Q: The target is a TetR family transcriptional regulator from Lactobacillaceae: MKRAEQLEKTRTSISNTARKLFLQNGYQGTSTRDIAKQIGITQPALYHHFSDKEVIFLEVISQVGGEVRSGINKVLRKDDLDPIDRLTQITQVLTHLHPNNIFTLIHGSFKDLKPGSQRKLGMIFRMDYLAPIAEYFKLPEVQLRPEILPDEAAEFFISSLSPIFTNFHRIGGDSLTDEEQTKLLLRLILFGIAKENK

The starting design is a 75-residue minibinder: SDPLAEELLRNDPDLPDYTRELLRRAVNGDEDALYAFPTSYHDYLEGSDFTEEEIDAAMRLMFRLFYRLYNKIRQ

In silico complex, binder last:
Amino acid sequence: MKRAEQLEKTRTSISNTARKLFLQNGYQGTSTRDIAKQIGITQPALYHHFSDKEVIFLEVISQVGGEVRSGINKVLRKDDLDPIDRLTQITQVLTHLHPNNIFTLIHGSFKDLKPGSQRKLGMIFRMDYLAPIAEYFKLPEVQLRPEILPDEAAEFFISSLSPIFTNFHRIGGDSLTDEEQTKLLLRLILFGIAKENK
Amino acid sequence: SDPLAEELLRNDPDLPDYTRELLRRAVNGDEDALYAFPTSYHDYLEGSDFTEEEIDAAMRLMFRLFYRLYNKIRQ
């Protein structure tokens, strides 16, 4: 195996393992020792590829953010979805790629990052999460309330998703499936910020 | 040309050729370049003698440009 191929294989293995650990355990709950141990390399070998945990984290979030943007854009291009079903599918892109609360991951890491890394995290969030979600709220069939900008609606939507990641909200009680509870939450979010049906 | 792109270039005469080329491509509708430009520009700012406040101000202009170009692609 060529040296360049081995280095790329190791870098990819670090990135893939780090992605799993960060998304499951958060930024503070993941160490470079944990990552190195799981793939069977030393910490010095890991640091050869990535200078510190912040660099690994930003690369992982950049990769996941690109997948979020791609998945949301695919949902936006589908024909003949009503607004709730389309928003449900956008939500499913987010929950598939972020098995735990996105808000907790991004905001929980923020204060522990250097200012430059904070800016990079903010760039990823704005470009890969907020911008494509704002496109949903620009769709004529959504009928966004005229006093609310699409970018504001996108921020409100993401901020309002916390209940999906926890079970302490029992909207509709025990009679609703997880999907039915998600749709009920999305109806509350959407019809609070968009015009109701006639 | 784009008025915000021109303003950014006037503010940053020492912008590296690679970053300048990303901006040119983004202005012409290249979405890959549009998404690559903010990180390249931010790296330039951090490698310079700007204060954190100056970097924050420059990034605000950059995001106004990003959204302007992003919206043109989506027309």

How does it sit on the target?

A: All the complexes here are modelled, and the binding outcomes are predicted from them rather than measured. The binder lays its third and fourth helices against a helical surface. Its Tyr35, Pro38 and Phe66 gather around target Met127, while its His42, Met59 and Phe63 meet target Met123. Binder Glu46, Glu52 and Asp56 form salt bridges with target Arg119, and binder Asp43 pairs with target Lys120. Further along, binder Tyr70 rests against target Ala131 and Glu135.

Q: Which should bind more tightly, the E52K/Y70N variant or the starting design?

A: The starting design, by far. The variant has no reliable placement, so any explanation is inference. Binder Lys52 reverses a charge that paired with target Arg119, and Asn70 gives up the ring that covered target Ala131 and Glu135.

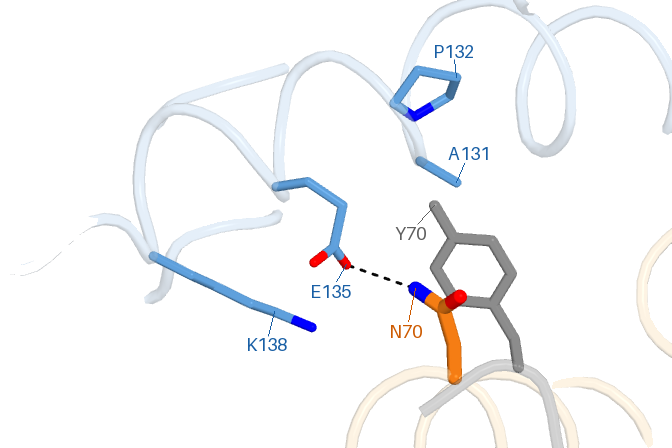
Y70N is shown with the old side chain gray, the new one orange, and target Ala131, Pro132, Glu135 and Lys138 blue. The close-ups each come from a single predicted structure, whose polar contacts are dashed; the text counts only contacts that most of the models share.

Q: Which way does predicted affinity move with H42R/D56F?

A: Sharply downward, with no trustworthy docking. Arginine at binder position 42 would bring positive charge toward target Arg119 and Lys120, while D56F removes a salt bridge to Arg119. Either could be costly.

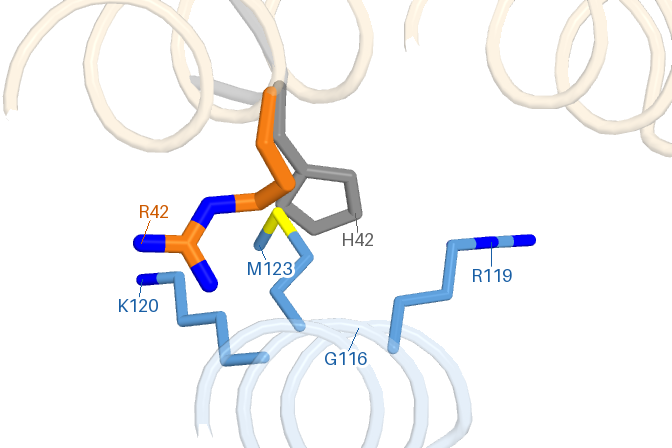
H42R is overlaid on the earlier pose, beside target Gly116, Arg119, Lys120 and Met123.

Q: Might H42F alone be expected to bind more poorly?

A: Yes, poorer binding is expected. Phenylalanine keeps histidine's contacts with target Gly116, Arg119 and Met123, but not Lys120. Binder Pro38 gains contact with target Met123 as binder Met59 loses it, and the salt bridges from binder Asp43 and Glu46 disappear. A nonpolar ring may fit this charged neighbourhood less well.

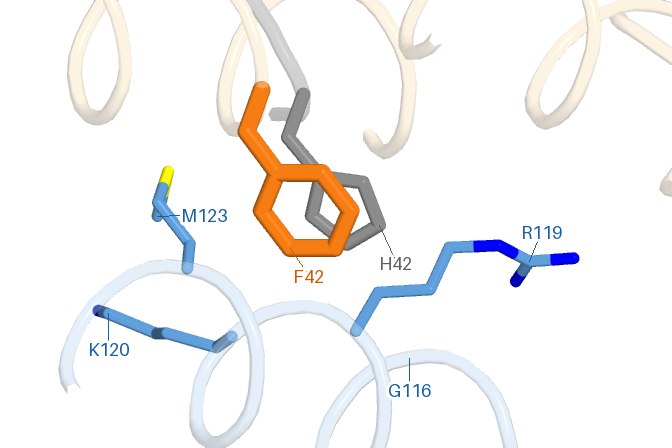
H42F is shown with target Gly116, Arg119, Lys120 and Met123.

Q: Compare E31A/P38V with the running best, still the starting design: which should bind more tightly?

A: The running best, by a wide margin. E31A removes a glancing contact with target Arg69. Binder Val38 reaches target Met123 as well as Met127, but binder His42 loses some packing and Asp43 its salt bridge. The branched valine may nudge the third helix out of place.

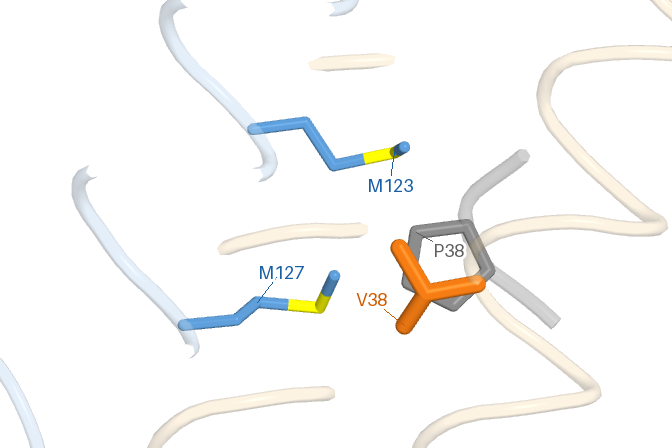
P38V is shown with target Met123 and Met127.

Q: Where does predicted affinity go with F63W/Y70E?

A: Far down, and the model cannot place this variant reliably. Tryptophan may crowd the spot where binder Phe63 met target Met123 and Arg126, while Y70E would put an acid beside target Glu135.

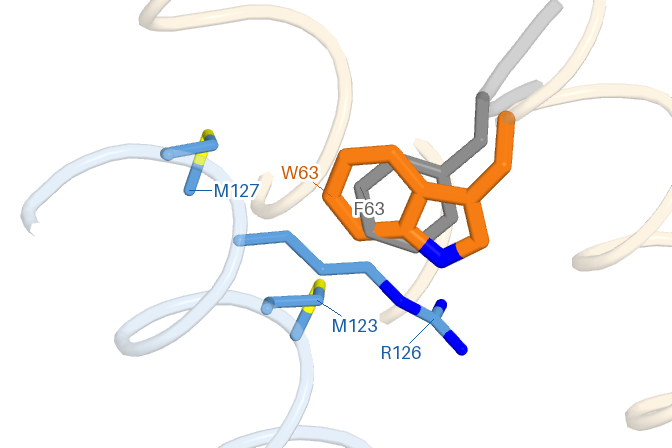
F63W is shown with target Met123, Arg126 and Met127.

Q: Is E52Q expected to weaken binding?

A: Yes. Binder Gln52 still reaches target Arg119, but a hydrogen bond replaces the salt bridge. Since glutamine and glutamate are similar in size, the charge itself appears to matter.

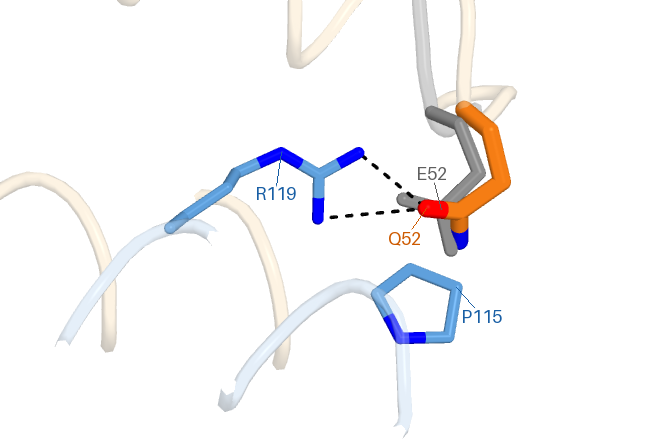
E52Q is shown with target Pro115 and Arg119.

Q: Between D56F/N71F and the running best, which is predicted to bind more tightly?

A: The running best, by a long way; the variant finds no convincing position. Two polar links from the fourth helix are sacrificed: Asp56's salt bridge to target Arg119 and Asn71's hydrogen bond to target Lys138. Phenylalanine's side chain can replace neither.

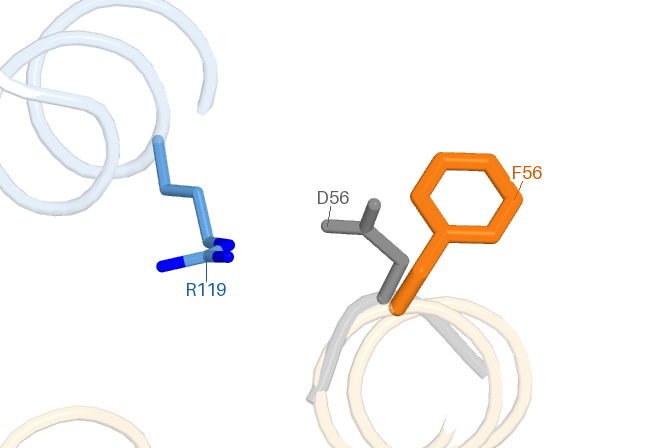
D56F is overlaid on the earlier pose, beside target Arg119.

Q: In which direction does I55L/F63Y move the computed affinity?

A: Downward. Binder Tyr63 keeps the old ring's packing and adds a hydrogen bond to the backbone of target Met123, which binder Met62 now touches too. However, binder Leu55 only grazes target Arg119, where isoleucine sat snugly, and binder Asp56 loses its salt bridge. Those losses seem to outweigh the gains.

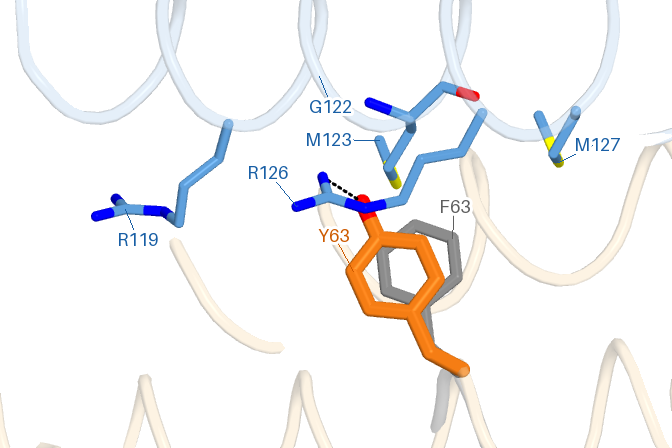
F63Y is shown with target Arg119, Gly122, Met123, Arg126 and Met127.

Q: Might F66L bind more poorly?

A: Yes, much poorer binding is expected, with no dependable arrangement of the complex. Binder Phe66 lay against target Met127. Leucine is also hydrophobic, so this position probably needs the ring's reach or flat face.

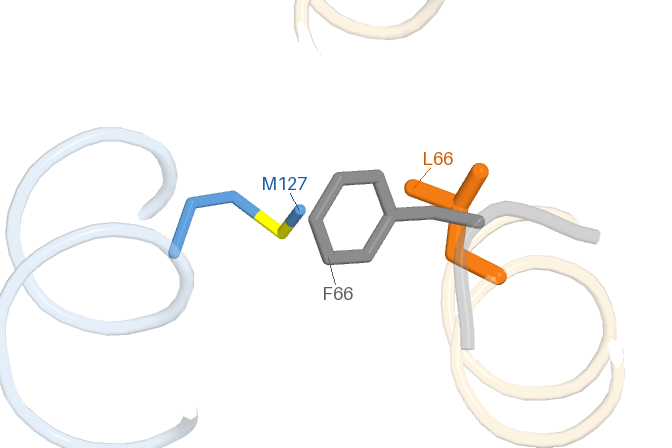
F66L is shown with target Met127.

Q: Which should hold the target more tightly, P38F/Y67E or the running best?

A: The running best, by far. The binder shifts: Phe38 meets target Phe156, Leu188 and Ile189 instead of Met127. Binder Tyr67 brushed target Arg126 and Ala131, whereas its replacement meets target Leu184. Binder His42 and Asp43 lose contacts too. A ring at position 38 may be too bulky for the original fit.

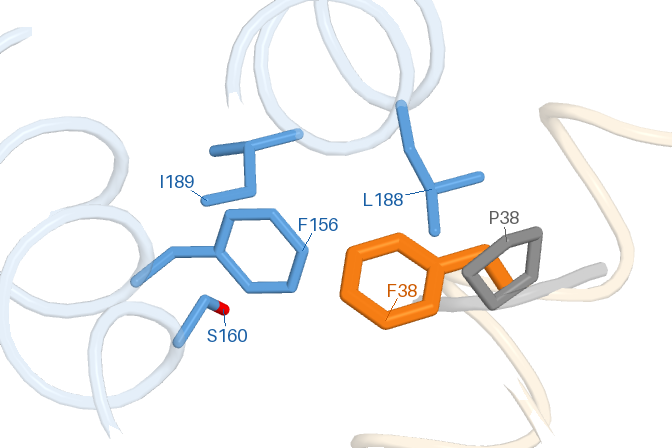
P38F is shown with the old binder overlaid on the new pose, near target Phe156, Ser160, Leu188 and Ile189.

Q: Which way does predicted affinity move with F66W?

A: Upward, making this the running best. Binder Trp66 keeps the contact with target Met127 and extends to Ala131, while binder Tyr70 gains a hydrogen bond to target Glu135. Together with the leucine result, this suggests that a broad aromatic face suits the patch.

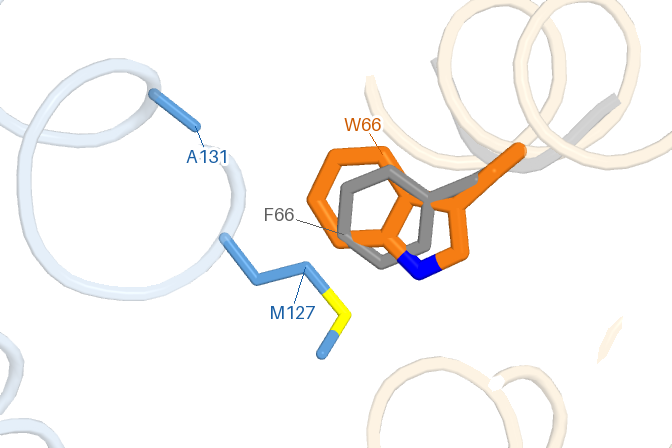
F66W is shown with target Met127 and Ala131.

Q: With Trp66 kept, might T39H/F63M bind more poorly?

A: No; it is predicted to bind better, and both changes carry forward. Binder Thr39 scarcely reached target Met123, whereas histidine lies against both Met123 and Ile124. Binder Met63 retains target Arg126 but gives up the ring's contacts with Met123 and Met127. The histidine's added coverage may help, though neither change is tested alone.

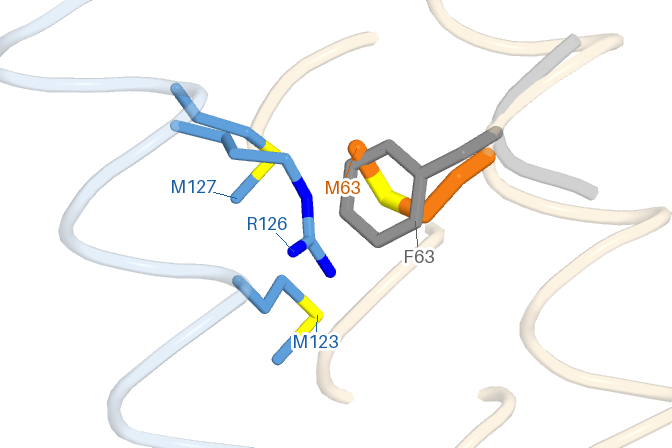
F63M is shown with target Met123, Arg126 and Met127.

Q: Compare S1M/H39D with this running best: which should bind more tightly?

A: The running best, by a large margin, and the variant's placement is uncertain. Binder Ser1 lies in a loop with no lasting target contact. The likelier cause is H39D, which puts a short, charged side chain where histidine covered hydrophobic target Met123 and Ile124.

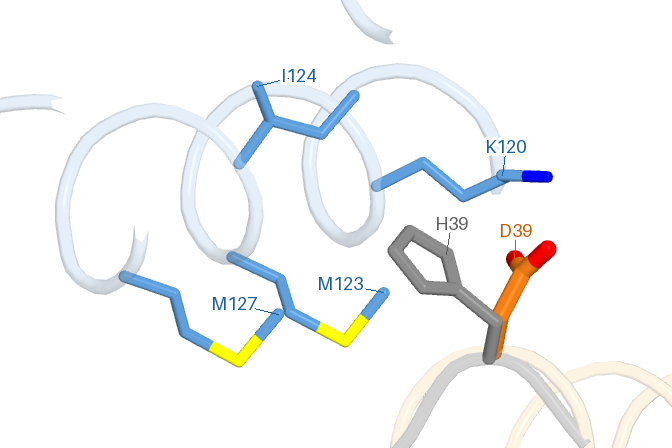
H39D is overlaid on the earlier pose, beside target Lys120, Met123, Ile124 and Met127.

Q: Where does E46K/D56F take the computed affinity?

A: Steeply downward, leaving no credible docking. Both binder acids paired with target Arg119, and the new lysine could repel it as well.

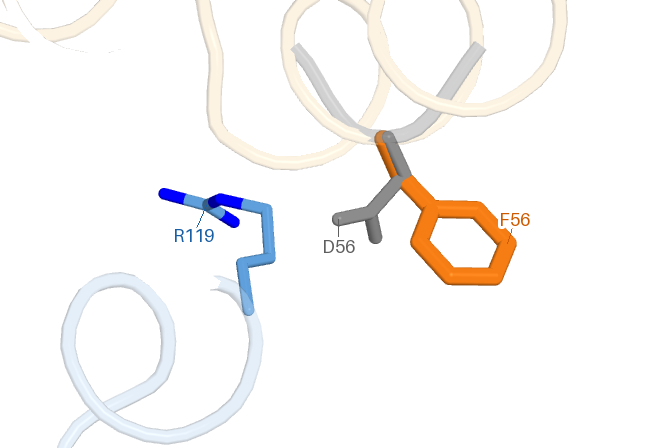
D56F is laid onto the earlier pose, near target Arg119.

Q: Might D56E/Y70E be expected to weaken binding?

A: Yes, greatly. Binder Glu56 preserves the bridge to target Arg119, and binder His39 gains contact with target Met127. But Y70E trades packing and hydrogen bonds with target Ala131 and Glu135 for a negative charge near Glu135, which probably repels it.

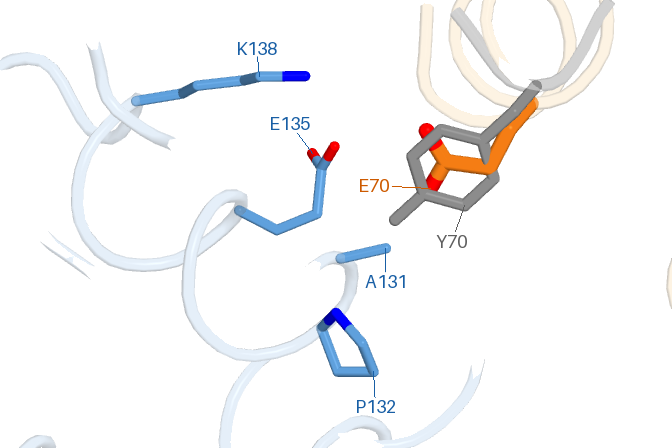
Y70E is shown with target Ala131, Pro132, Glu135 and Lys138.

Q: Which is predicted to bind more tightly, S1M/D56E or the running best?

A: Neither; they look equivalent, so the running best stands. Binder position 1 still has no lasting contact, and either acid at 56 pairs with target Arg119. This points to H39D and Y70E as the damaging changes in the earlier pairs.

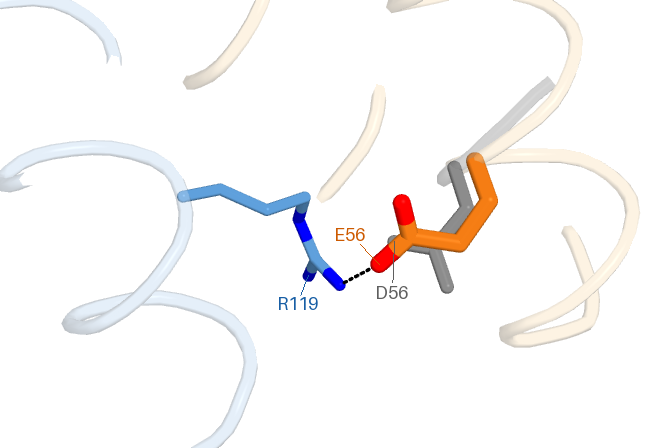
D56E is shown with target Arg119.

Q: Which way does predicted affinity move with Y18E?

A: It stays about level, and the change is not kept. Neither side chain engages the target steadily from this position on the binder's second helix.

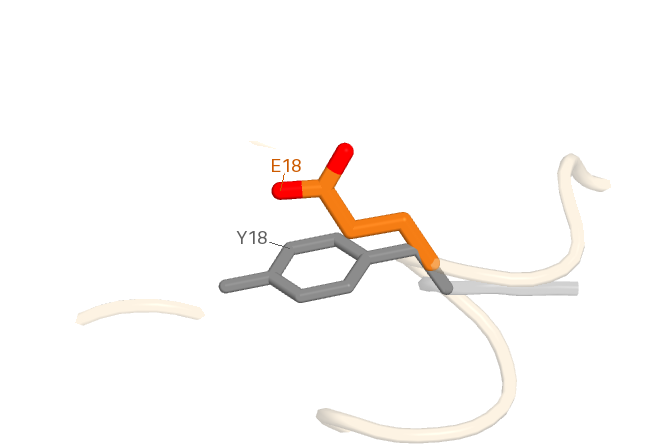
Y18E is shown with no target residue close enough to draw.

Q: Might D12T/P38A bind more poorly?

A: No; better binding is predicted, and it becomes the running best. Binder loop position 12 has no stable target contact before or after, and Ala38 touches target Met127 as proline did. Binder His42 exchanges its Arg119 contacts and Gly116 packing on the target for a hydrogen bond to Gly116's backbone. Binder Glu46 now touches that glycine, and binder Arg74 hydrogen-bonds to target Asn73. Helix-friendly alanine may let the third helix settle, though its effect is not separated from D12T.

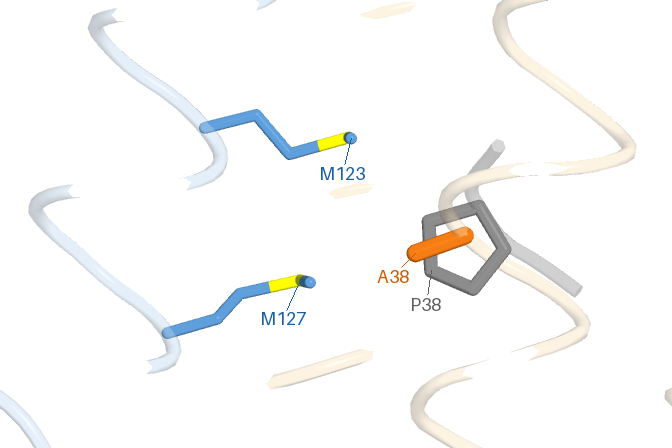
P38A is shown with target Met123 and Met127.

Q: Which design is best overall?

A: The one carrying D12T/P38A/T39H/F63M/F66W, predicted to bind far better than the start: SDPLAEELLRNTPDLPDYTRELLRRAVNGDEDALYAFAHSYHDYLEGSDFTEEEIDAAMRLMMRLWYRLYNKIRQ

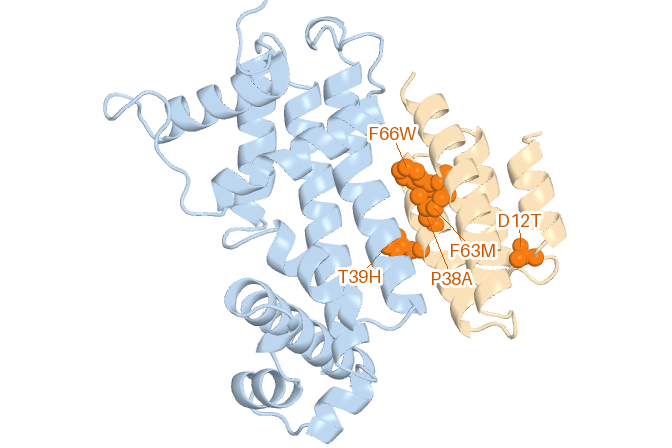
The final complex is shown with the target pale blue, the binder pale orange, and side chains that differ from the start as orange spheres.

Q: What does this target want from a binder?

A: The predictions favor acids around its basic patch: binder Glu46, Glu52 and either acid at 56 for target Arg119, and binder Asp43 for target Lys120. Nearby, histidine at binder position 42 fares better than phenylalanine.

Across target Met123, Ile124, Met127 and Ala131, they favor well-fitted packing: binder Tyr35, a small residue at 38, histidine at 39 and, most clearly, a large aromatic at 66. Binder Met63 and Tyr67 cover target Arg126, while binder Tyr70, Asn71 and Arg74 extend the interface to target Glu135, Lys138 and Asn73.

They disfavor removing or reversing the charges facing target Arg119, shrinking binder position 66, and placing acids at binder positions 39 or 70. Bulk at binder position 38 also looks unfavorable, though that evidence comes only from paired changes.